The starting design is a 94-residue minibinder against a PemK family transcriptional regulator from Bacillales. Nothing has been assayed: all structures and effects on binding are a model's predictions.

Target sequence: MNRYQEYIRQCRANASHGEFFFAKFILPNGVPTERPVFVISDDNDKNDVVICVCTKHPPRDDSEFDYAINIRRKEGSLRTNKIYTVEREQLLNPIRYTIDPDDYTEIINKIKNAIRV

Starting design: NDDDDDRRRAFRLMRRRLRKMMGDDEEEEIDELVEEILDIAENDDLSASEKADRIGMAVFRAVDDYGYSPEEIHDAVEDLVDILQDFGGDFWDD

Folding the sequences together gives this model.
């Protein structure tokens, strides 16, 4: 493993809230997929990380859970109700994208609202 | 725009980005690297993350002797992917 590959491995291992990565999933129908995800947990669990999934569809007009993003210069959505715990090994490449700090509280509130019963 | 215009524009922008790292005296090496990156981006058998990883390895091999940090290399990779995405690349989801 060269020093660039080691850097990427460290990014995956130390992923914490506010960071975007590609992540690999197996859908319920068995189909592998790869999507951008937003990390919402801290780096104090060395095996697992909690994430929200992104989609390349713009926010739906009537959804309270979609937050607009522009990852890879494509209009898309962070879906704050699509919350998963994944293994850190499911994270792939880090994505250089930053949520506007003024919007961070809005996103956290959307997540809280998505899990209220 | 047609695909040939987009490819030429992407080539020019990526060359300019890589010249910042490799200098003015390495034009043939830069052009070869840009063609390799375009070949990776055009390979429909690769996922978005596999393309980014291979582009990162190609940039790393080309600039390893220049003393750049891995973070600087990854910033360059993200710049190149942004260029490719602007001109018809698909670096979001297969």
């Amino acid at each position: 493993m060269n020093r660039y590959q080691e850097y990427i491995r460290q990014c995956r291992a130390n992923a914490s809230h506010g960071e975007f990565f590609f992540a690999k999933f197996i859908l319920p129908n068995g189909v592998p997929t790869e999507r951008p995800v937003f990390v919402i947990s801290d780096d104090n669990d060395k095996n697992d990380v909690v994430i929200c999934v992104c989609t390349k569809h713009p926010p739906r007009d009537d959804s309270e859970f979609d937050y607009a993003i522009n990852i890879r210069r494509k209009e898309g959505s962070l879906r704050t109700n699509k919350i998963y715990t994944v293994e850190r090994e499911q994270l792939l490449n880090p994505i250089r994208y930053t949520i506007d700090p003024d919007d961070y509280t809005e996103i956290i509130n959307k997540i809280k609202n998505a899990i209220r019963v | 725009n047609d695909d040939d215009d987009d490819r030429r524009r992407a080539f020019r922008l990526m060359r300019r980005r890589l010249r910042k790292m490799m200098g003015d005296d390495e034009e043939e090496e830069i052009d070869e690297l840009v063609e390799e990156i375009l070949d990776i981006a055009e390979n429909d058998d690769l996922s978005a993350s596999e393309k980014a990883d291979r582009i990162g390895m190609a940039v790393f091999r080309a600039v390893d002797d220049y003393g750049y940090s891995p973070e600087e290399i990854h910033d360059a990779v993200e710049d190149l992917v942004d260029i490719l995405q602007d001109f018809g690349g698909d670096f979001w989801d297969d």

The binder's third and fourth helices lie against the target's N-terminal helix, around its Arg3, Tyr4 and Tyr7. Acids along the fourth helix face target Arg72, Arg73 and Arg96. Binder Ser47 and Ser49 hydrogen-bond to target Glu34, and the tail rests on the target through Trp92. The start serves as the first working design.

F60Q+V77F+D93Q replaces Phe60, which packs against target Asn2, Arg3 and Tyr4, and two residues that only graze the target. It likely makes a looser binder than the working design. Gln60 keeps only target Tyr4, suggesting that a polar side chain covers this helix poorly, while Phe77 and Gln93 remain marginal.

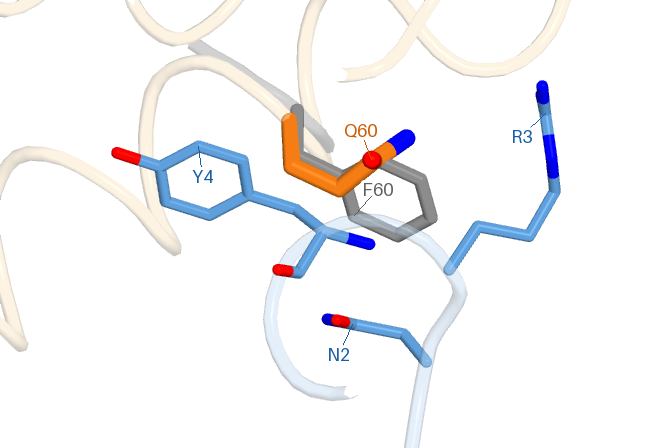
F60Q near target Asn2, Arg3 and Tyr4, with the old side chain gray, the new one orange and target residues blue. Each close-up shows one of several predicted models, with close polar atoms joined by dashes; only those that persist from model to model count as bonds in the text.

In Y68H+I73L+E78F, the original Tyr68 makes a backbone hydrogen bond with target Arg3, Ile73 touches target Tyr4, and Glu78 bridges target Arg72 and Arg96. This binder is predicted to underperform the working design badly. His68 and Leu73 keep their contacts, but Phe78 offers only packing. Removing an acid from between two arginines is a plausible cost.

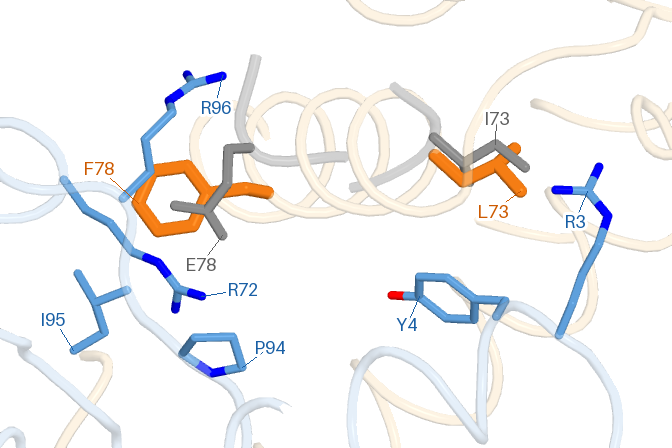
E78F and I73L with target Arg3, Tyr4, Arg72 and Arg96.

S47R+E78R+D93E changes Glu78 again, along with Ser47, hydrogen-bonded to target Glu34, and the peripheral Asp93. The variant is computed to be a much weaker binder. Arg47 gains a salt bridge to target Glu34, but Arg78 lies near target Arg96 and Glu93 near target Glu34, so repulsion probably outweighs the gain.

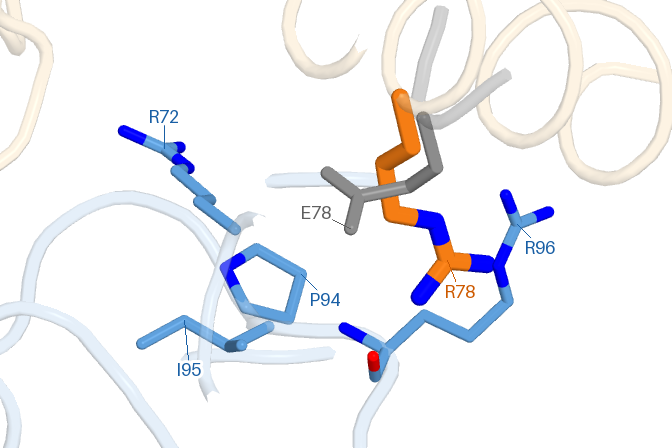
E78R beside target Arg72 and Arg96.

A52V+Q85A+W92V alters Ala52, which brushes target Asn93, Gln85, which lies on target Arg72, and Trp92, spread from target Pro36 to Lys74. It appears to improve predicted binding, and becomes the working design. Val52 packs on target Asn93, Ala85 touches target Arg72 and Arg73, and Val92 retains target Pro36, Ile71 and Lys74. Binder Phe91 gains a backbone hydrogen bond with target Arg72. Smaller side chains may let the tail settle closer, though no mutation can be credited alone.

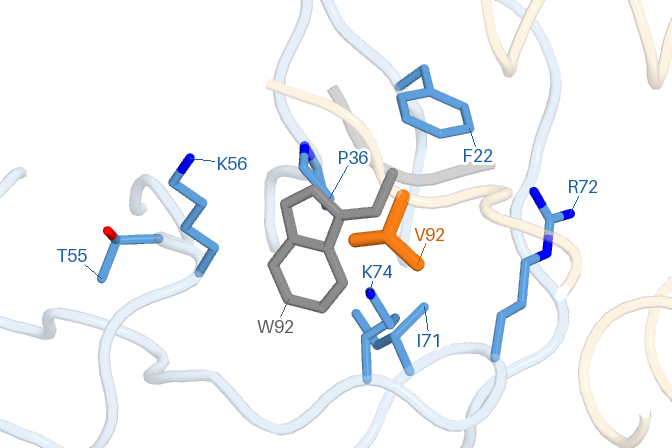
W92V among target Pro36, Ile71, Lys74 and their neighbors.

A48K+E71S+A85L replaces residues that pack on target Phe22, Tyr7 and the Arg72–Arg73 pair, respectively. Carrying it, the binder is expected to attach far less firmly. Ser71 keeps its contact, but Lys48 leaves target Phe22 and Leu85 loses target Arg73. Positions 48 and 85 may have little room to spare.

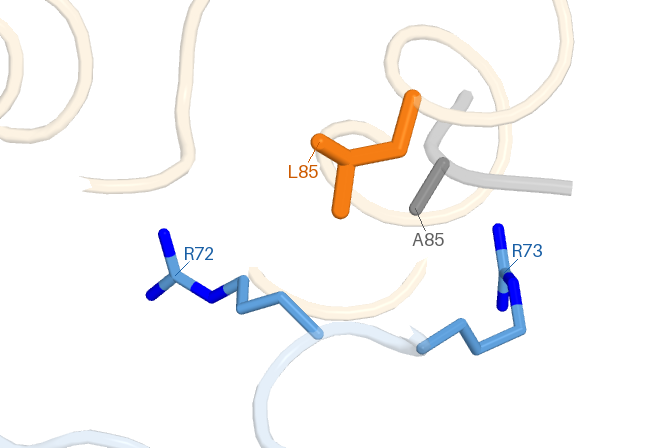
A85L against target Arg72 and Arg73.

N1S+E71Q+E78D changes the noncontacting Asn1, Glu71 on target Tyr7, and Glu78 between the target arginines. It likely makes the binder neither tighter nor looser, and is not carried forward. Gln71 still packs on target Tyr7 and Asp78 still pairs with target Arg72, so a shorter acid seems sufficient.

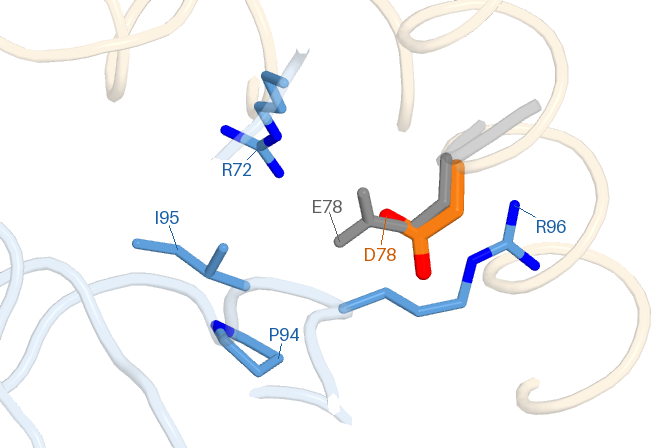
E78D between target Arg72 and Arg96.

G56A+D75R+D79Y replaces Gly56, close to target Tyr4, and two aspartates paired with target Arg96. In the model it falls far short of the working design. Ala56 gains packing on target Tyr4, but Tyr79 has no steady contact and Arg75 puts positive charge beside target Arg96. Exchanging two salt bridges for repulsion is the likely problem.

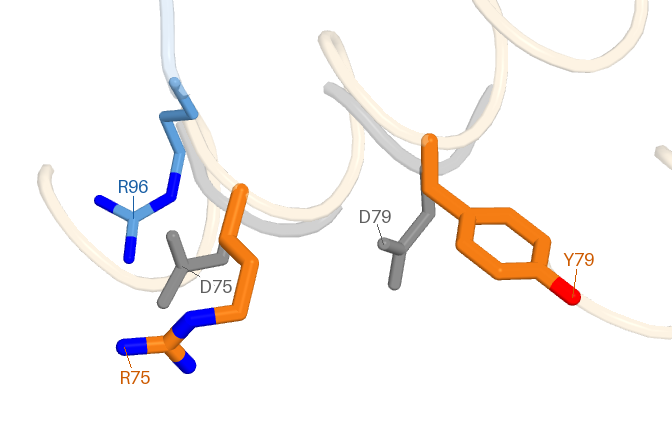
D75R and D79Y around target Arg96.

Y68H+D82Y+D93N revisits Tyr68 at target Arg3 and the peripheral Asp93, and replaces Asp82, which touches target Arg73 and pairs with target Arg96. It is predicted to be an equally effective binder and is set aside. His68 keeps its backbone bond, and Asn93 reaches target Lys56. Tyr82 packs on target Arg72 and Arg73 and hydrogen-bonds to the former's backbone, perhaps repaying the lost salt bridge.

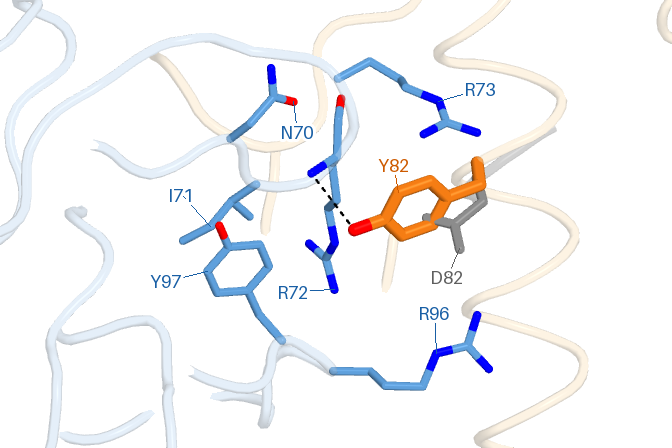
D82Y near target Arg72, Arg73 and Arg96.

V52I+E71Y+D90E enlarges Val52 on target Asn93, Glu71 on target Tyr7, and Asp90, which skims target Lys74. It appears to impair modelled binding. Ile52 shifts to target Phe22, Tyr71 stays on target Tyr7, and Glu90 has no steady partner. These modest changes do not clearly explain the decline.

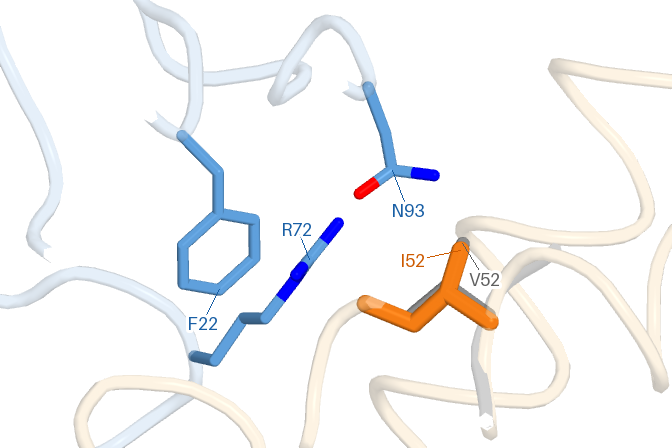
V52I with target Phe22, Arg72 and Asn93.

F60L+P70R+F91Y changes Phe60 and Pro70, both on the target's N-terminal helix, and Phe91 on target Arg72. The binder is expected to hold much less firmly. Leu60 and Tyr91 keep the same partners, while Arg70 loses target Tyr4 and hydrogen-bonds to target Gln10. Losing the phenyl ring or the rigid proline may loosen the fit around target Tyr4.

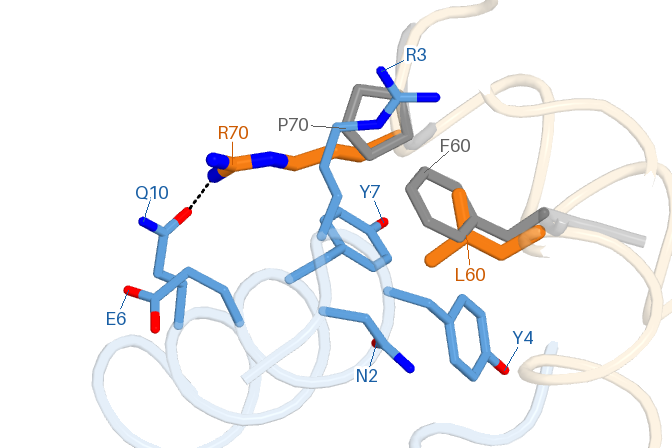
P70R and F60L along target Arg3, Tyr4, Tyr7 and Gln10.

A48V+E78G+D90G alters Ala48 on target Phe22, Glu78 at target Arg72 and Arg96, and Asp90 near target Lys74. It likely makes a far looser binder. Val48 retains its contact, but Gly78 hardly reaches target Arg96 and Gly90 has no steady contact. Glycine at 78 removes the charge and may also destabilize the helix.

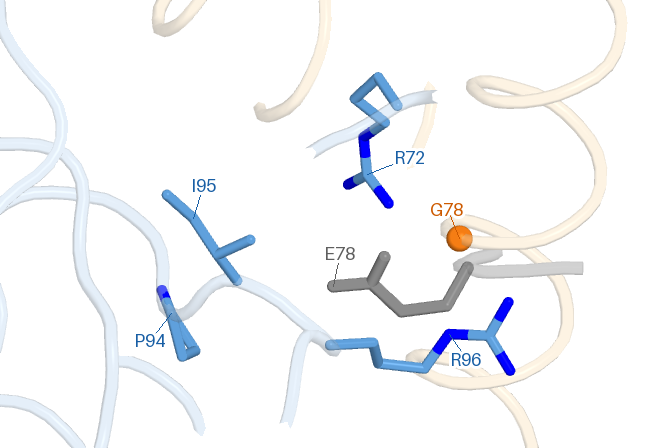
E78G near target Arg72 and Arg96.

Y68W+F91K+D94H replaces Tyr68 at target Arg3, Phe91 on target Arg72, and Asp94 on target Lys56. It is computed to underperform the working design. Trp68 keeps the backbone bond, but Lys91 disengages and His94 moves to target Pro36. Binder Val92 loses target Pro36, Ile71 and Lys74, suggesting that the tail slips, perhaps because lysine suits this basic surface poorly.

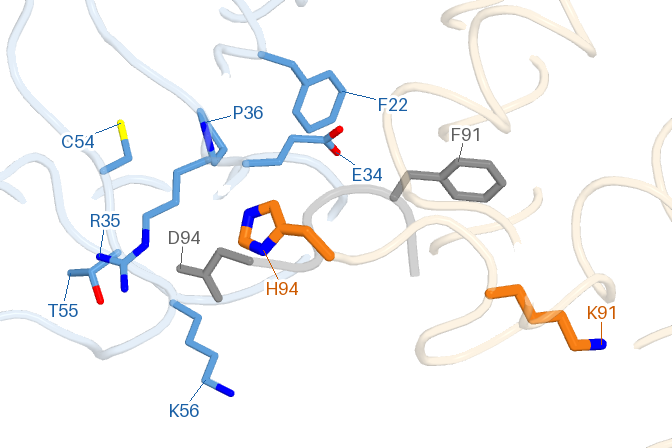
D94H and F91K near target Glu34, Pro36 and Lys56.

D53N+F60V+S69Q changes Phe60 on the target's N-terminal helix, plus Asp53 and Ser69, which graze target Asn93 and Arg3, respectively. The variant is a weaker binder in the prediction. Gln69 hydrogen-bonds to target Arg3, but binder Asp64 and Tyr68 lose that residue. Val60 reaches only target Tyr4 and is probably too short.

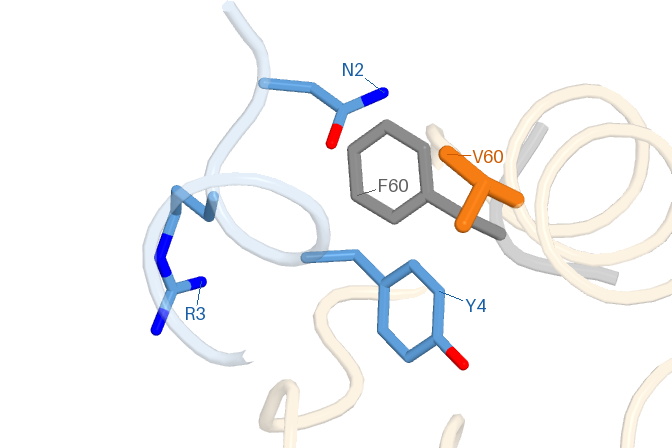
F60V beside target Asn2, Arg3 and Tyr4.

D25E+I73E+E78D alters the noncontacting Asp25, Ile73 on target Tyr4, and Glu78 at target Arg72 and Arg96. It appears to strengthen computed binding, and becomes the working design. Glu73 forms a salt bridge with target Arg3, and binder Asp53 now hydrogen-bonds to target Tyr4. Asp78 only packs on target Arg96. Since Glu25 stays out of contact and E78D earlier appeared in a neutral design, I73E is the likeliest contributor, though it is not isolated.

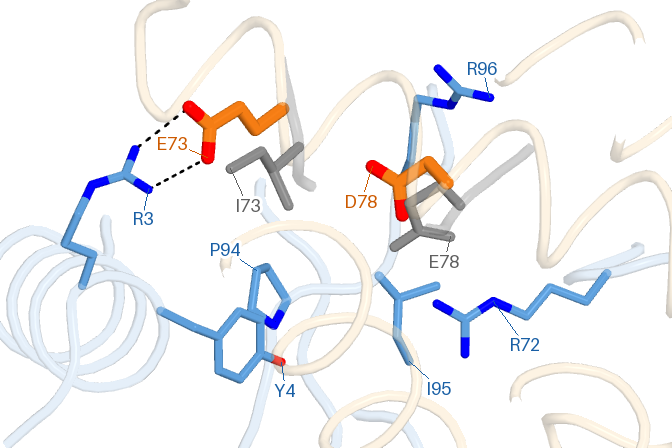
E78D and I73E with target Arg3, Tyr4, Arg72 and Arg96.

F60Y+E73M+D79E changes Phe60, now covering target Arg3, Tyr4 and Tyr7, and the acids paired with target Arg3 and Arg96. The binder is expected to attach far less firmly. Tyr60 touches only target Asn2 and Tyr4, Met73 returns to target Tyr4, and Glu79 has no steady partner. Losing both salt bridges probably contributes, and Glu79 suggests that geometry matters alongside charge.

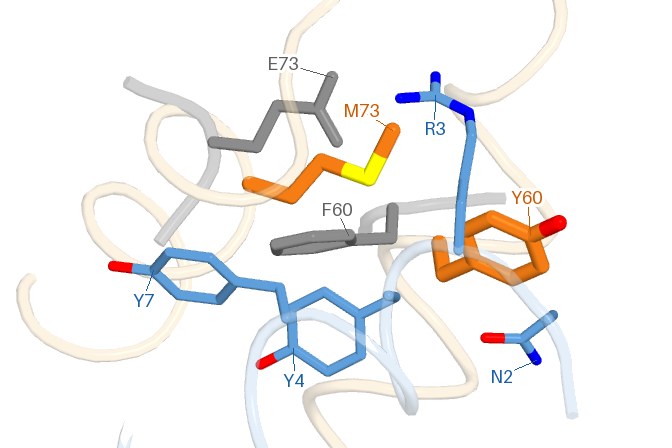
F60Y and E73M against target Asn2, Arg3, Tyr4 and Tyr7.

D53N+F60Y+A85M replaces Asp53, hydrogen-bonded to target Tyr4 and Asn93, Phe60 on the neighboring helix face, and Ala85 on target Arg72 and Arg73. It likely leaves the binder much looser. Asn53 loses both hydrogen bonds, Tyr60 again misses target Tyr7, and Met85 trades target Arg73 for Lys74. The arrangement around target Tyr4 seems sensitive even to conservative changes.

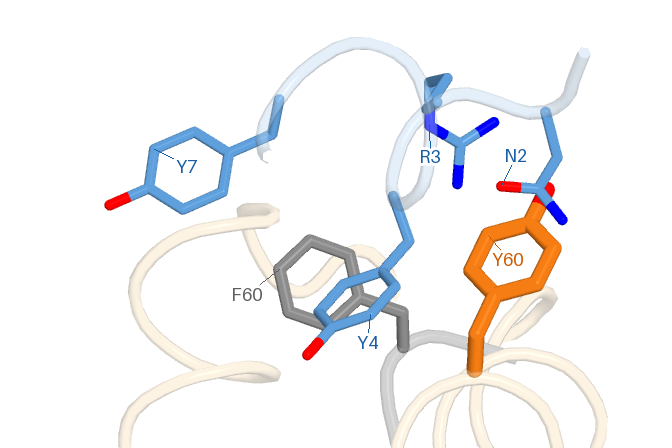
F60Y with target Asn2, Arg3, Tyr4 and Tyr7.

H74M+G89A+V92I changes His74 on target Tyr7, Gly89 near target Lys74, and Val92 on target Pro36, Ile71, Arg72 and Lys74. It is predicted to match the working design, which stays unchanged. Met74 keeps its contact and Ile92 loses only target Pro36, so both sites seem to accept similar packing from another side chain.

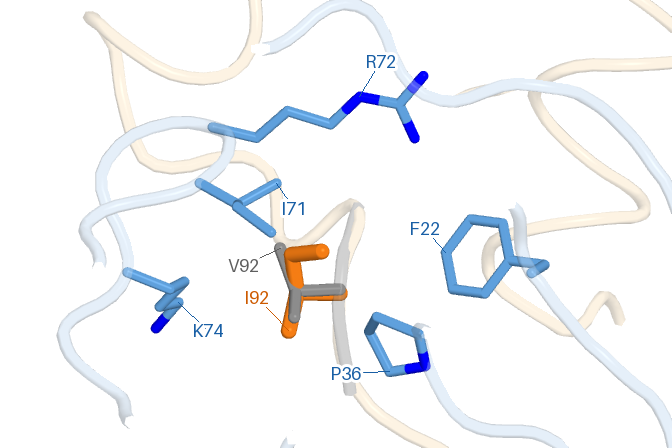
V92I among target Pro36, Ile71, Arg72 and Lys74.

The best design overall carries D25E+A52V+I73E+E78D+Q85A+W92V. It is predicted to bind far better than the start, with a confidently modelled interface.

Final design: NDDDDDRRRAFRLMRRRLRKMMGDEEEEEIDELVEEILDIAENDDLSASEKVDRIGMAVFRAVDDYGYSPEEEHDAVDDLVDILADFGGDFVDD

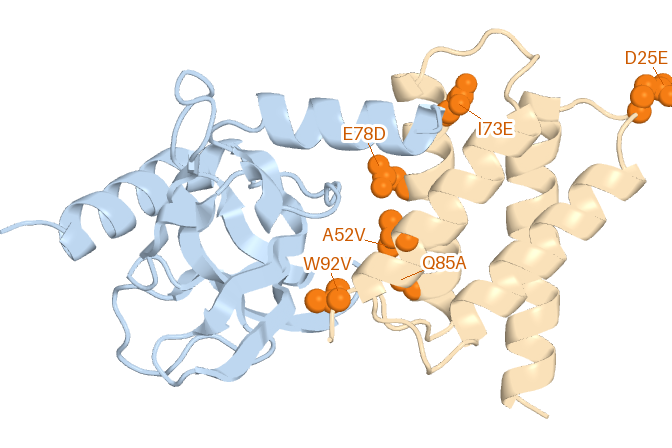
The final complex, with the target pale blue, the binder pale orange and side chains that differ from the start as orange spheres.

The predictions favor a binder that covers the target's N-terminal helix and meets its arginines with acids, although mutations always come in groups, so each preference is an inference. Phe60 lies across target Arg3, Tyr4 and Tyr7, and every design replacing it fares worse. Around it, the model favors Asp53 for hydrogen bonding to target Tyr4, and Asp64 and Glu73 for pairing with target Arg3. Facing target Arg96, it favors Asp or Glu at 78 and Asp at 79, while 82 can accept tyrosine.

Compact side chains suit the remaining contacts: Ala48 on target Phe22, Val52 on target Asn93, Ala85 on target Arg72 and Arg73, and Val or Ile at 92, with Phe91 helping to seat the tail. The predictions argue against positive charge at 75, 78 or 91, an uncharged residue at 78, and added bulk at 48 or 85.